Nanobody designs against the mycobacterial lipoprotein LppU

The nanobody covered a surface of LppU built almost entirely from loops, where aromatic and small nonpolar residues lay among charged side chains. All structures and outcomes here are computer predictions, and none was measured.

Target sequence: MVHLRVRLPAVGGAVFAACVLFSGCHSAPAPMTDRTSAVTPSVQGVSRLVNRQVKELTRFTSPSGNVGCYLDTSMARCDIAERNWAPPLRPASCEFAYGQGMTLRPGRPAEFVCAGDTALGAGGELGYGDSITAGTLRCESADTGITCRDTKTRHGFALSREAYHLF

Starting nanobody: EVQLVESGGGLVQPGGSLRLSCAASGRTYRNLWNGWFRQAPGKGRELVASIIIRSGKTYYPDSVEGRFTISRDNAKRMVYLQMNSLRAEDTAVYYCAALFREPDGDGTFYWGQGTQVTVSS

Here is the predicted structure of the unmutated complex.
């Protein structure tokens, strides 16, 4: 199963009007202390949704808590607590556990993580429809799961109780 | 199959202390990581302490750092959570969790059934 890149249609015409209305409504920036977890919607397409830009290691979870992630400009990692699928066989080079999560680094294909720890349980919720970006790595939350991708190479992963996909 | 069982929860006044215990039983292969999670009403599960077995490295979120301490007794297959200076916002069901490497190499999480901690005057 291949993850489709549908970014091309997002160039649709009403971009300006949407940005104006959105910025007028959204930019009431009362809090200064958070430095921004809350962010401008740099592109269009999904109105009223939050797209955070971060540089430092940031942790977040899916709304149910079943998927936990962390992200910085060098890596996205997400782990899953309950899954209905089996991971691939552990490679001989992995001295730790394999299959609890996935990782994505800029310029490289996504892969299952080999780790003795977990990304579960820490950080704030990334609500359905929201996204978080660090450098070229972007993660999006949906009721169908968490998807993280490298916007330059188009490599990524999608992760849910029902399925996984590496692309 | 592994079973994890928590004990030591209860009612305590603000500023008090509790020590939670987590006993592992059943066939175990290789324990890689232990953690304590909590879940307050209406919230998702939150990690409050963890330890990587091989390195001994611990992690605590800011909300509990300096107040909570995870520790282990390998010989008894026990994991503990010492909770000091308790506050009302620490009220939750506390779950222990463990990551094991199964014989086929799969990383599998096991969860306890939970123990209630209530901090109230």
């Amino acid at each position: 199963m291949v993850h489709l890149r549908v970014r091309l249609p997002a160039v649709g015409g009403a971009v300006f009007a949407a940005c104006v209305l959105f910025s007028g409504c959204h930019s009431a920036p009362a809090p200064m202390t958070d430095r921004t977890s809350a962010v401008t919607p740099s592109v269009q397409g999904v109105s009223r949704l939050v797209n955070r830009q971060v540089k430092e290691l940031t942790r977040f979870t899916s709304p149910s808590g079943n998927v936990g992630c962390y992200l910085d400009t060098s890596m996205a990692r997400c782990d899953i607590a309950e899954r209905n699928w089996a991971p691939p066989l552990r490679p001989a080079s992995c001295e730790f556990a394999y299959g609890q999560g996935m990782t994505l680094r800029p310029g490289r294909p996504a892969e299952f993580v080999c780790a003795g720890d977990t990304a579960l349980g820490a950080g704030g919720e990334l609500g359905y429809g929201d996204s978080i970006t660090a450098g070229t790595l972007r993660c999006e939350s949906a009721d169908t799961g968490i998807t993280c991708r490298d916007t330059k190479t188009r490599h990524g992963f999608a992760l849910s109780r029902e399925a996984y996909h590496l692309f | 199959e592994v079973q994890l069982v928590e004990s030591g929860g209860g009612l305590v006044q603000p500023g008090g202390s509790l020590r939670l215990s987590c006993a592992a039983s059943g066939r175990t292969y290789r324990n890689l990581w232990n953690g304590w999670f909590r879940q307050a009403p209406g919230k998702g599960r939150e990690l409050v302490a963890s330890i990587i077995i091989r390195s001994g490295k611990t992690y605590y979120p800011d909300s509990v750092e300096g107040r909570f301490t995870i520790s282990r007794d390998n010989a008894k297959r026990m994991v503990y959570l010492q909770m000091n200076s308790l506050r009302a916002e620490d009220t939750a069901v506390y779950y222990c969790a463990a990551l094991f490497r199964e014989p086929d190499g799969d990383g599998t999480f096991y969860w306890g059934q939970g123990t209630q901690v209530t901090v109230s005057s």

Residues are numbered sequentially along each chain, without an antibody numbering scheme. Each design was made from, and compared with, the best one up to that point, called the parent.

The first design combined G105L and F109D in CDR3, and it ranked worse. Gly105 had formed a backbone hydrogen bond with the target's Tyr98, and Phe109 had rested against the target's Thr118 and Leu120. No reliable pose emerged. Either a crowded backbone or a charge beside the target's leucine could have been responsible.

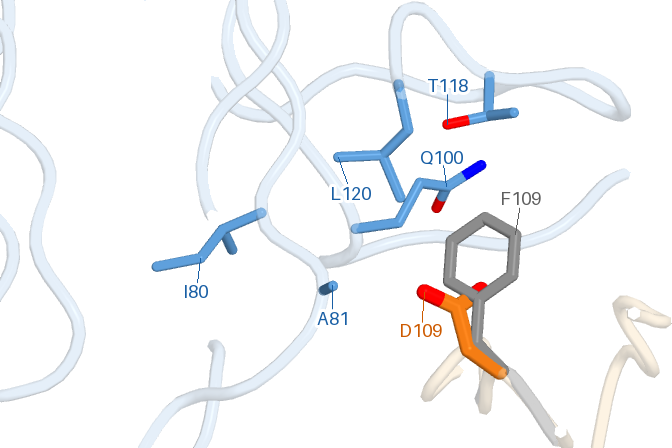
F109D on the parent's pose near target Thr118 and Leu120, with the old side chain gray, the new one orange and target residues blue. Here and below, any dashes link polar atoms that lie close in one sampled model; some don't hold up in repeat predictions, and the text doesn't count them.

R101K, also in CDR3, came out behind in the prediction. Arg101 had hydrogen-bonded to the backbone of the target's Glu95, despite the like charge of target Arg90 nearby. The lysine design could not be placed with confidence, suggesting that arginine's reach or its broad hydrogen-bonding head mattered beyond its charge.

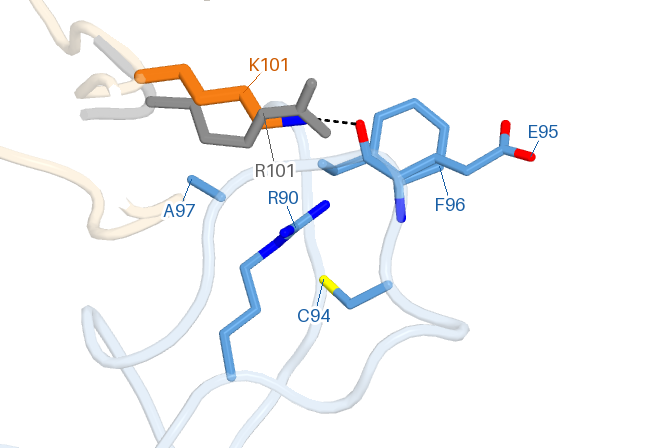
R101K with target Arg90, Glu95, Phe96 and Ala97.

The CDR3 pair D106I and G107L was predicted to bind worse. Asp106 had only grazed the target's Arg83, Pro87 and Tyr98, while Gly107 had bonded to Tyr98 backbone to backbone. The new pose was uncertain, and the two effects could not be separated.

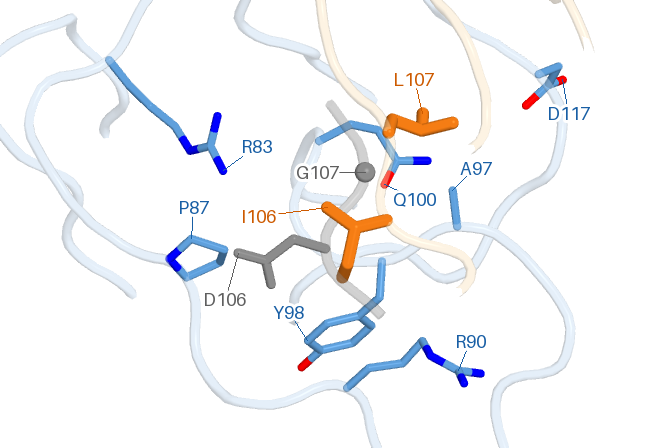
D106I and G107L with target Arg83, Pro87 and Tyr98.

G107T alone ranked worse, again without a dependable pose. Glycine lets a chain approach closely and adopt unusual angles, so a branched side chain may have disturbed the backbone pairing with target Tyr98.

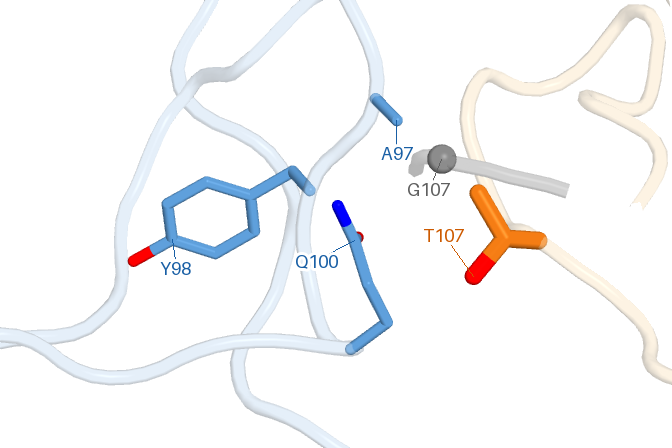
G107T with target Ala97, Tyr98 and Gln100.

D106L left the ranking about level, and the parent was kept. The aspartate's faint contacts had apparently offered little to lose, though the leucine design's pose was too uncertain to interpret.

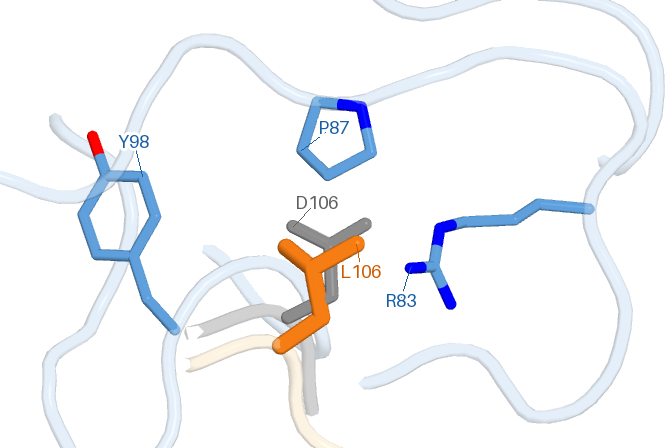
D106L with target Arg83, Pro87 and Tyr98.

D106T came out ahead in the prediction and became the parent. Threonine settled against target Pro87, which aspartate had only brushed, and its compact shape may have fitted better than leucine's. The pose also moved. The binder's Arg101 gained a hydrogen bond to the backbone of target Phe96, while its Arg54 lost a salt bridge to target Glu95.

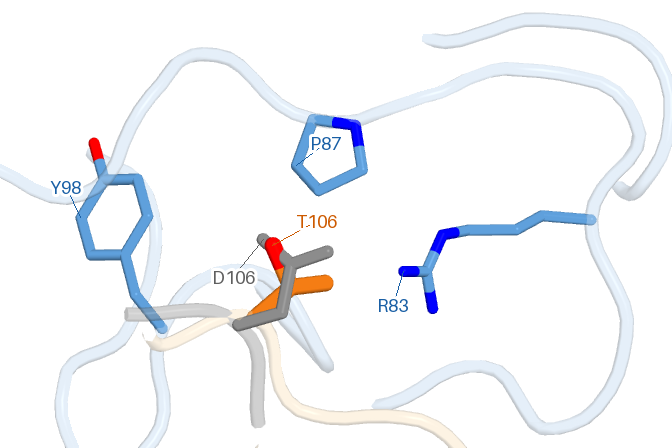
D106T with target Arg83, Pro87 and Tyr98.

L32V in CDR1, together with G107Y, ranked far worse. In this parent, Leu32 had touched target Gly116, and the Gly107 backbone had bonded to target Arg83 and Tyr98. No trustworthy pose resulted. The bulky tyrosine was a plausible cause, but the shorter valine could have contributed.

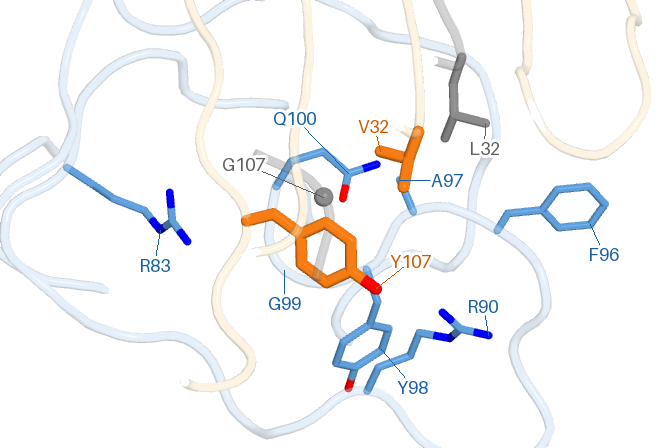
L32V and G107Y with target Arg83, Phe96, Ala97 and Tyr98.

I52R in CDR2 was predicted to bind better and was carried forward. Isoleucine had simply lain against the target's Asp117. Arginine kept that contact and added a salt bridge, probably the source of the gain. As the pose shifted, the binder's Arg54 also recovered its bridge to target Glu95.

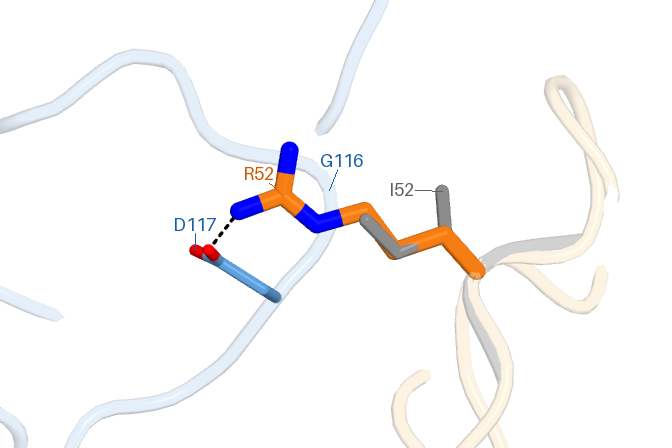
I52R with target Gly116 and Asp117, the old binder laid onto the new pose.

Combining R52I with G107A put the design far behind in the prediction, with no convincing pose. The replacements removed the charge facing target Asp117 and added a methyl group where the binder's backbone had met target Arg83 and Tyr98. Neither could be singled out.

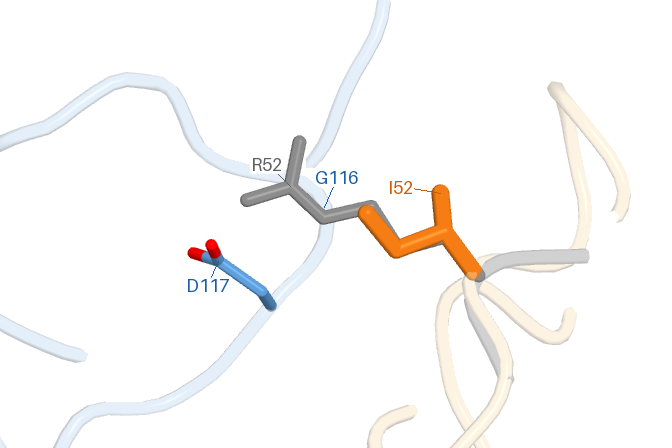
R52I on the parent's pose, with target Gly116 and Asp117.

Y59D in CDR2 ranked far better and became the parent. Neither tyrosine nor aspartate made a lasting contact with the target, so local contacts did not explain the result. In the shifted pose, the binder's Arg101 lay against target Phe96 and the Gly107 backbone bonded to target Gln100. An indirect effect on loop shape or overall charge was possible.

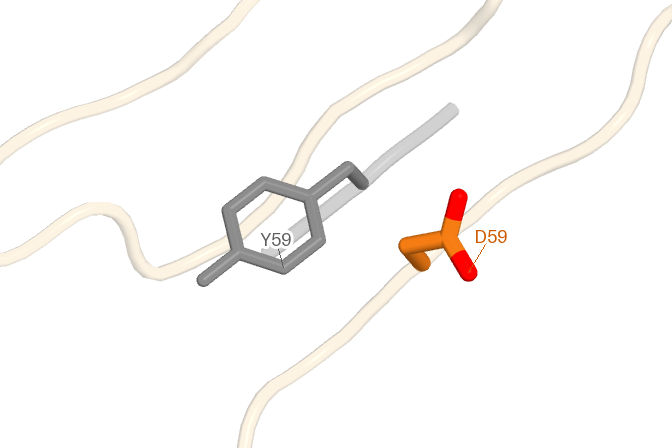
Y59D, with no target residue close enough to be drawn.

R52I, this time alone, was predicted to bind far worse. Isoleucine still touched target Asp117, but the salt bridge was gone, and the pose moved so that the binder's Leu32 left target Phe96. This supported the inference that position 52 benefited from a positive charge.

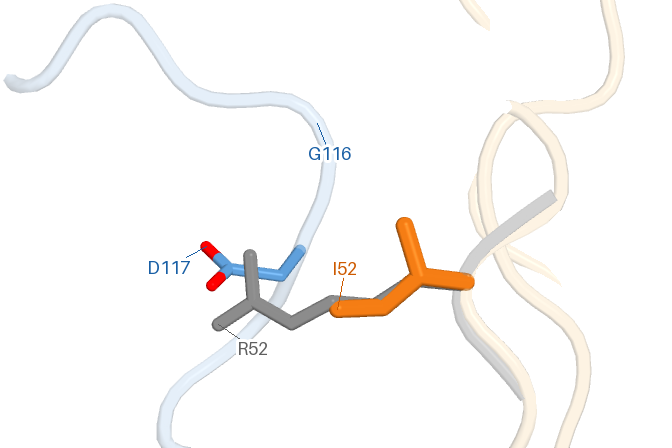
R52I with target Gly116 and Asp117, the old binder laid onto the new pose.

With G107D, the design came out far behind in the prediction. Aspartate kept glycine's backbone bond to target Gln100 and added hydrogen bonds to target Arg83 and Tyr98. However, the pose changed, separating the binder's Leu32 from target Phe96 and its Trp33 from target Asp117. Making room for a side chain apparently cost more than the new bonds returned.

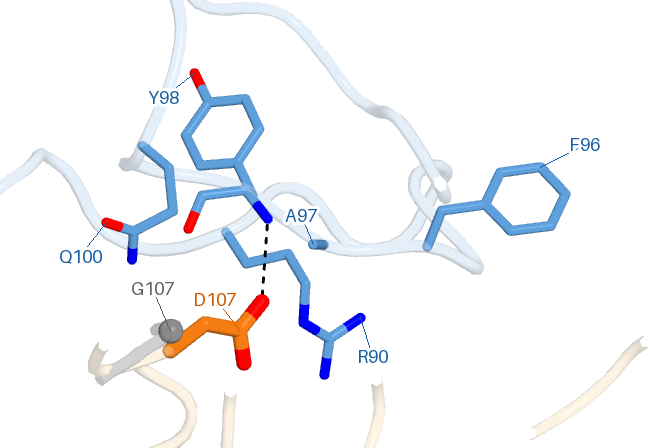
G107D with target Ala97, Tyr98 and Gln100, the old binder laid onto the new pose.

R52K with F109A ranked better, and both replacements were kept. Lysine preserved the packing and salt bridge at target Asp117. Alanine only skimmed target Thr118 and Leu120, where phenylalanine had packed, but the binder's framework Trp111 now reached Leu120. The binder's Arg101 also gained a bond to the backbone of target Phe96. The gain could not be assigned to either replacement alone.

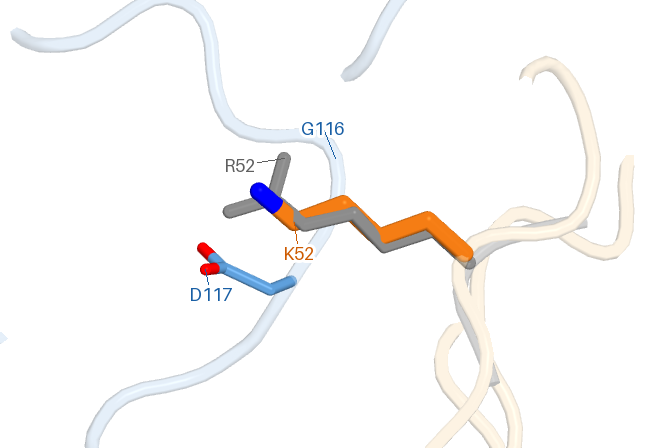
R52K with target Gly116 and Asp117.

L99R in CDR3 was predicted to bind far worse. Leu99 had packed against target Asp117, and the arginine design yielded no reliable pose. Although a positive charge had suited position 52 beside the same aspartate, this spot may have been too enclosed for a long, charged side chain.

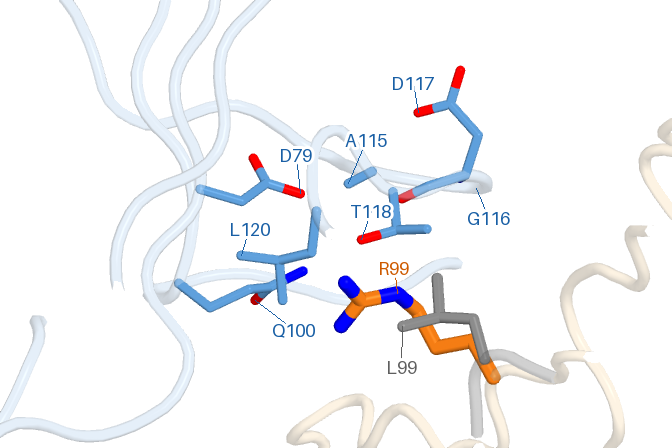
L99R on the parent's pose, with target Gly116, Asp117, Thr118 and Leu120.

L32S in CDR1 ranked far worse. Leucine had lain against the target's Phe96 and Ala97, whereas serine made only glancing contact with target Gly116. The pose shifted, and the binder's Arg101 lost its bond to the Phe96 backbone. The small polar side chain probably left this hydrophobic patch poorly covered.

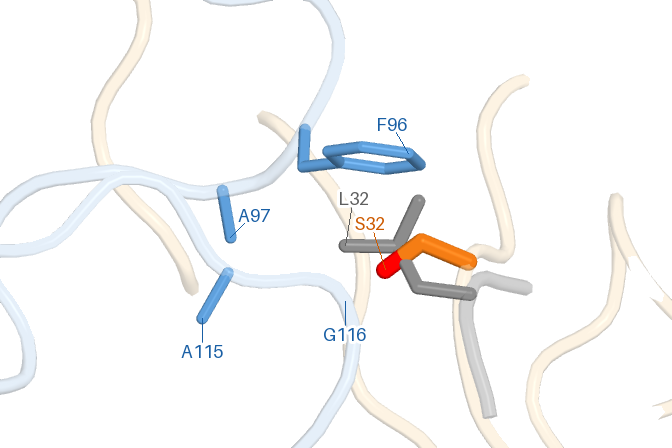
L32S with target Phe96, Ala97 and Gly116.

The best design overall carried I52K, Y59D, D106T and F109A. It ranked far better than the starting nanobody, and its interface was predicted with confidence.

Final nanobody: EVQLVESGGGLVQPGGSLRLSCAASGRTYRNLWNGWFRQAPGKGRELVASIKIRSGKTDYPDSVEGRFTISRDNAKRMVYLQMNSLRAEDTAVYYCAALFREPDGTGTAYWGQGTQVTVSS

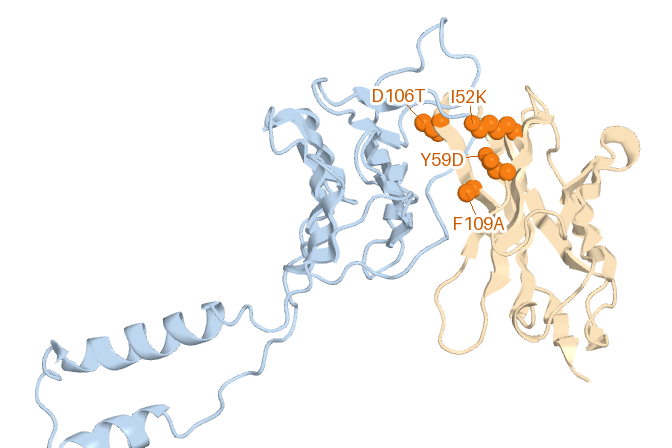
The final complex, with the target pale blue, the binder pale orange and side chains that differ from the start as orange spheres.

The predictions favored a binder that met the target's acidic residues with positive charges: lysine or arginine at position 52 for Asp117, and Arg54, which was never varied, for Glu95. They favored leucine at 32 over the target's Phe96 and Ala97, leucine at 99 against Asp117, and arginine at 101 to bond with the backbone of Glu95 and Phe96. The binder's Trp33, Phe37, Arg45 and Trp111, also never varied, covered the target's stretch from Gly116 to Gly123.

In CDR3, the predictions favored glycine at 107, whose backbone finally bonded to target Gln100. Gly105 paired with target Tyr98, though it was never replaced alone. Threonine was preferred at 106, although its contact with target Pro87 did not persist. Alanine at 109 was accommodated alongside Lys52, and aspartate at 59 helped for reasons the contacts left open. The choices to avoid, by these predictions, were a side chain at 107, serine at 32, arginine at 99, lysine at 101 and loss of the positive charge at 52.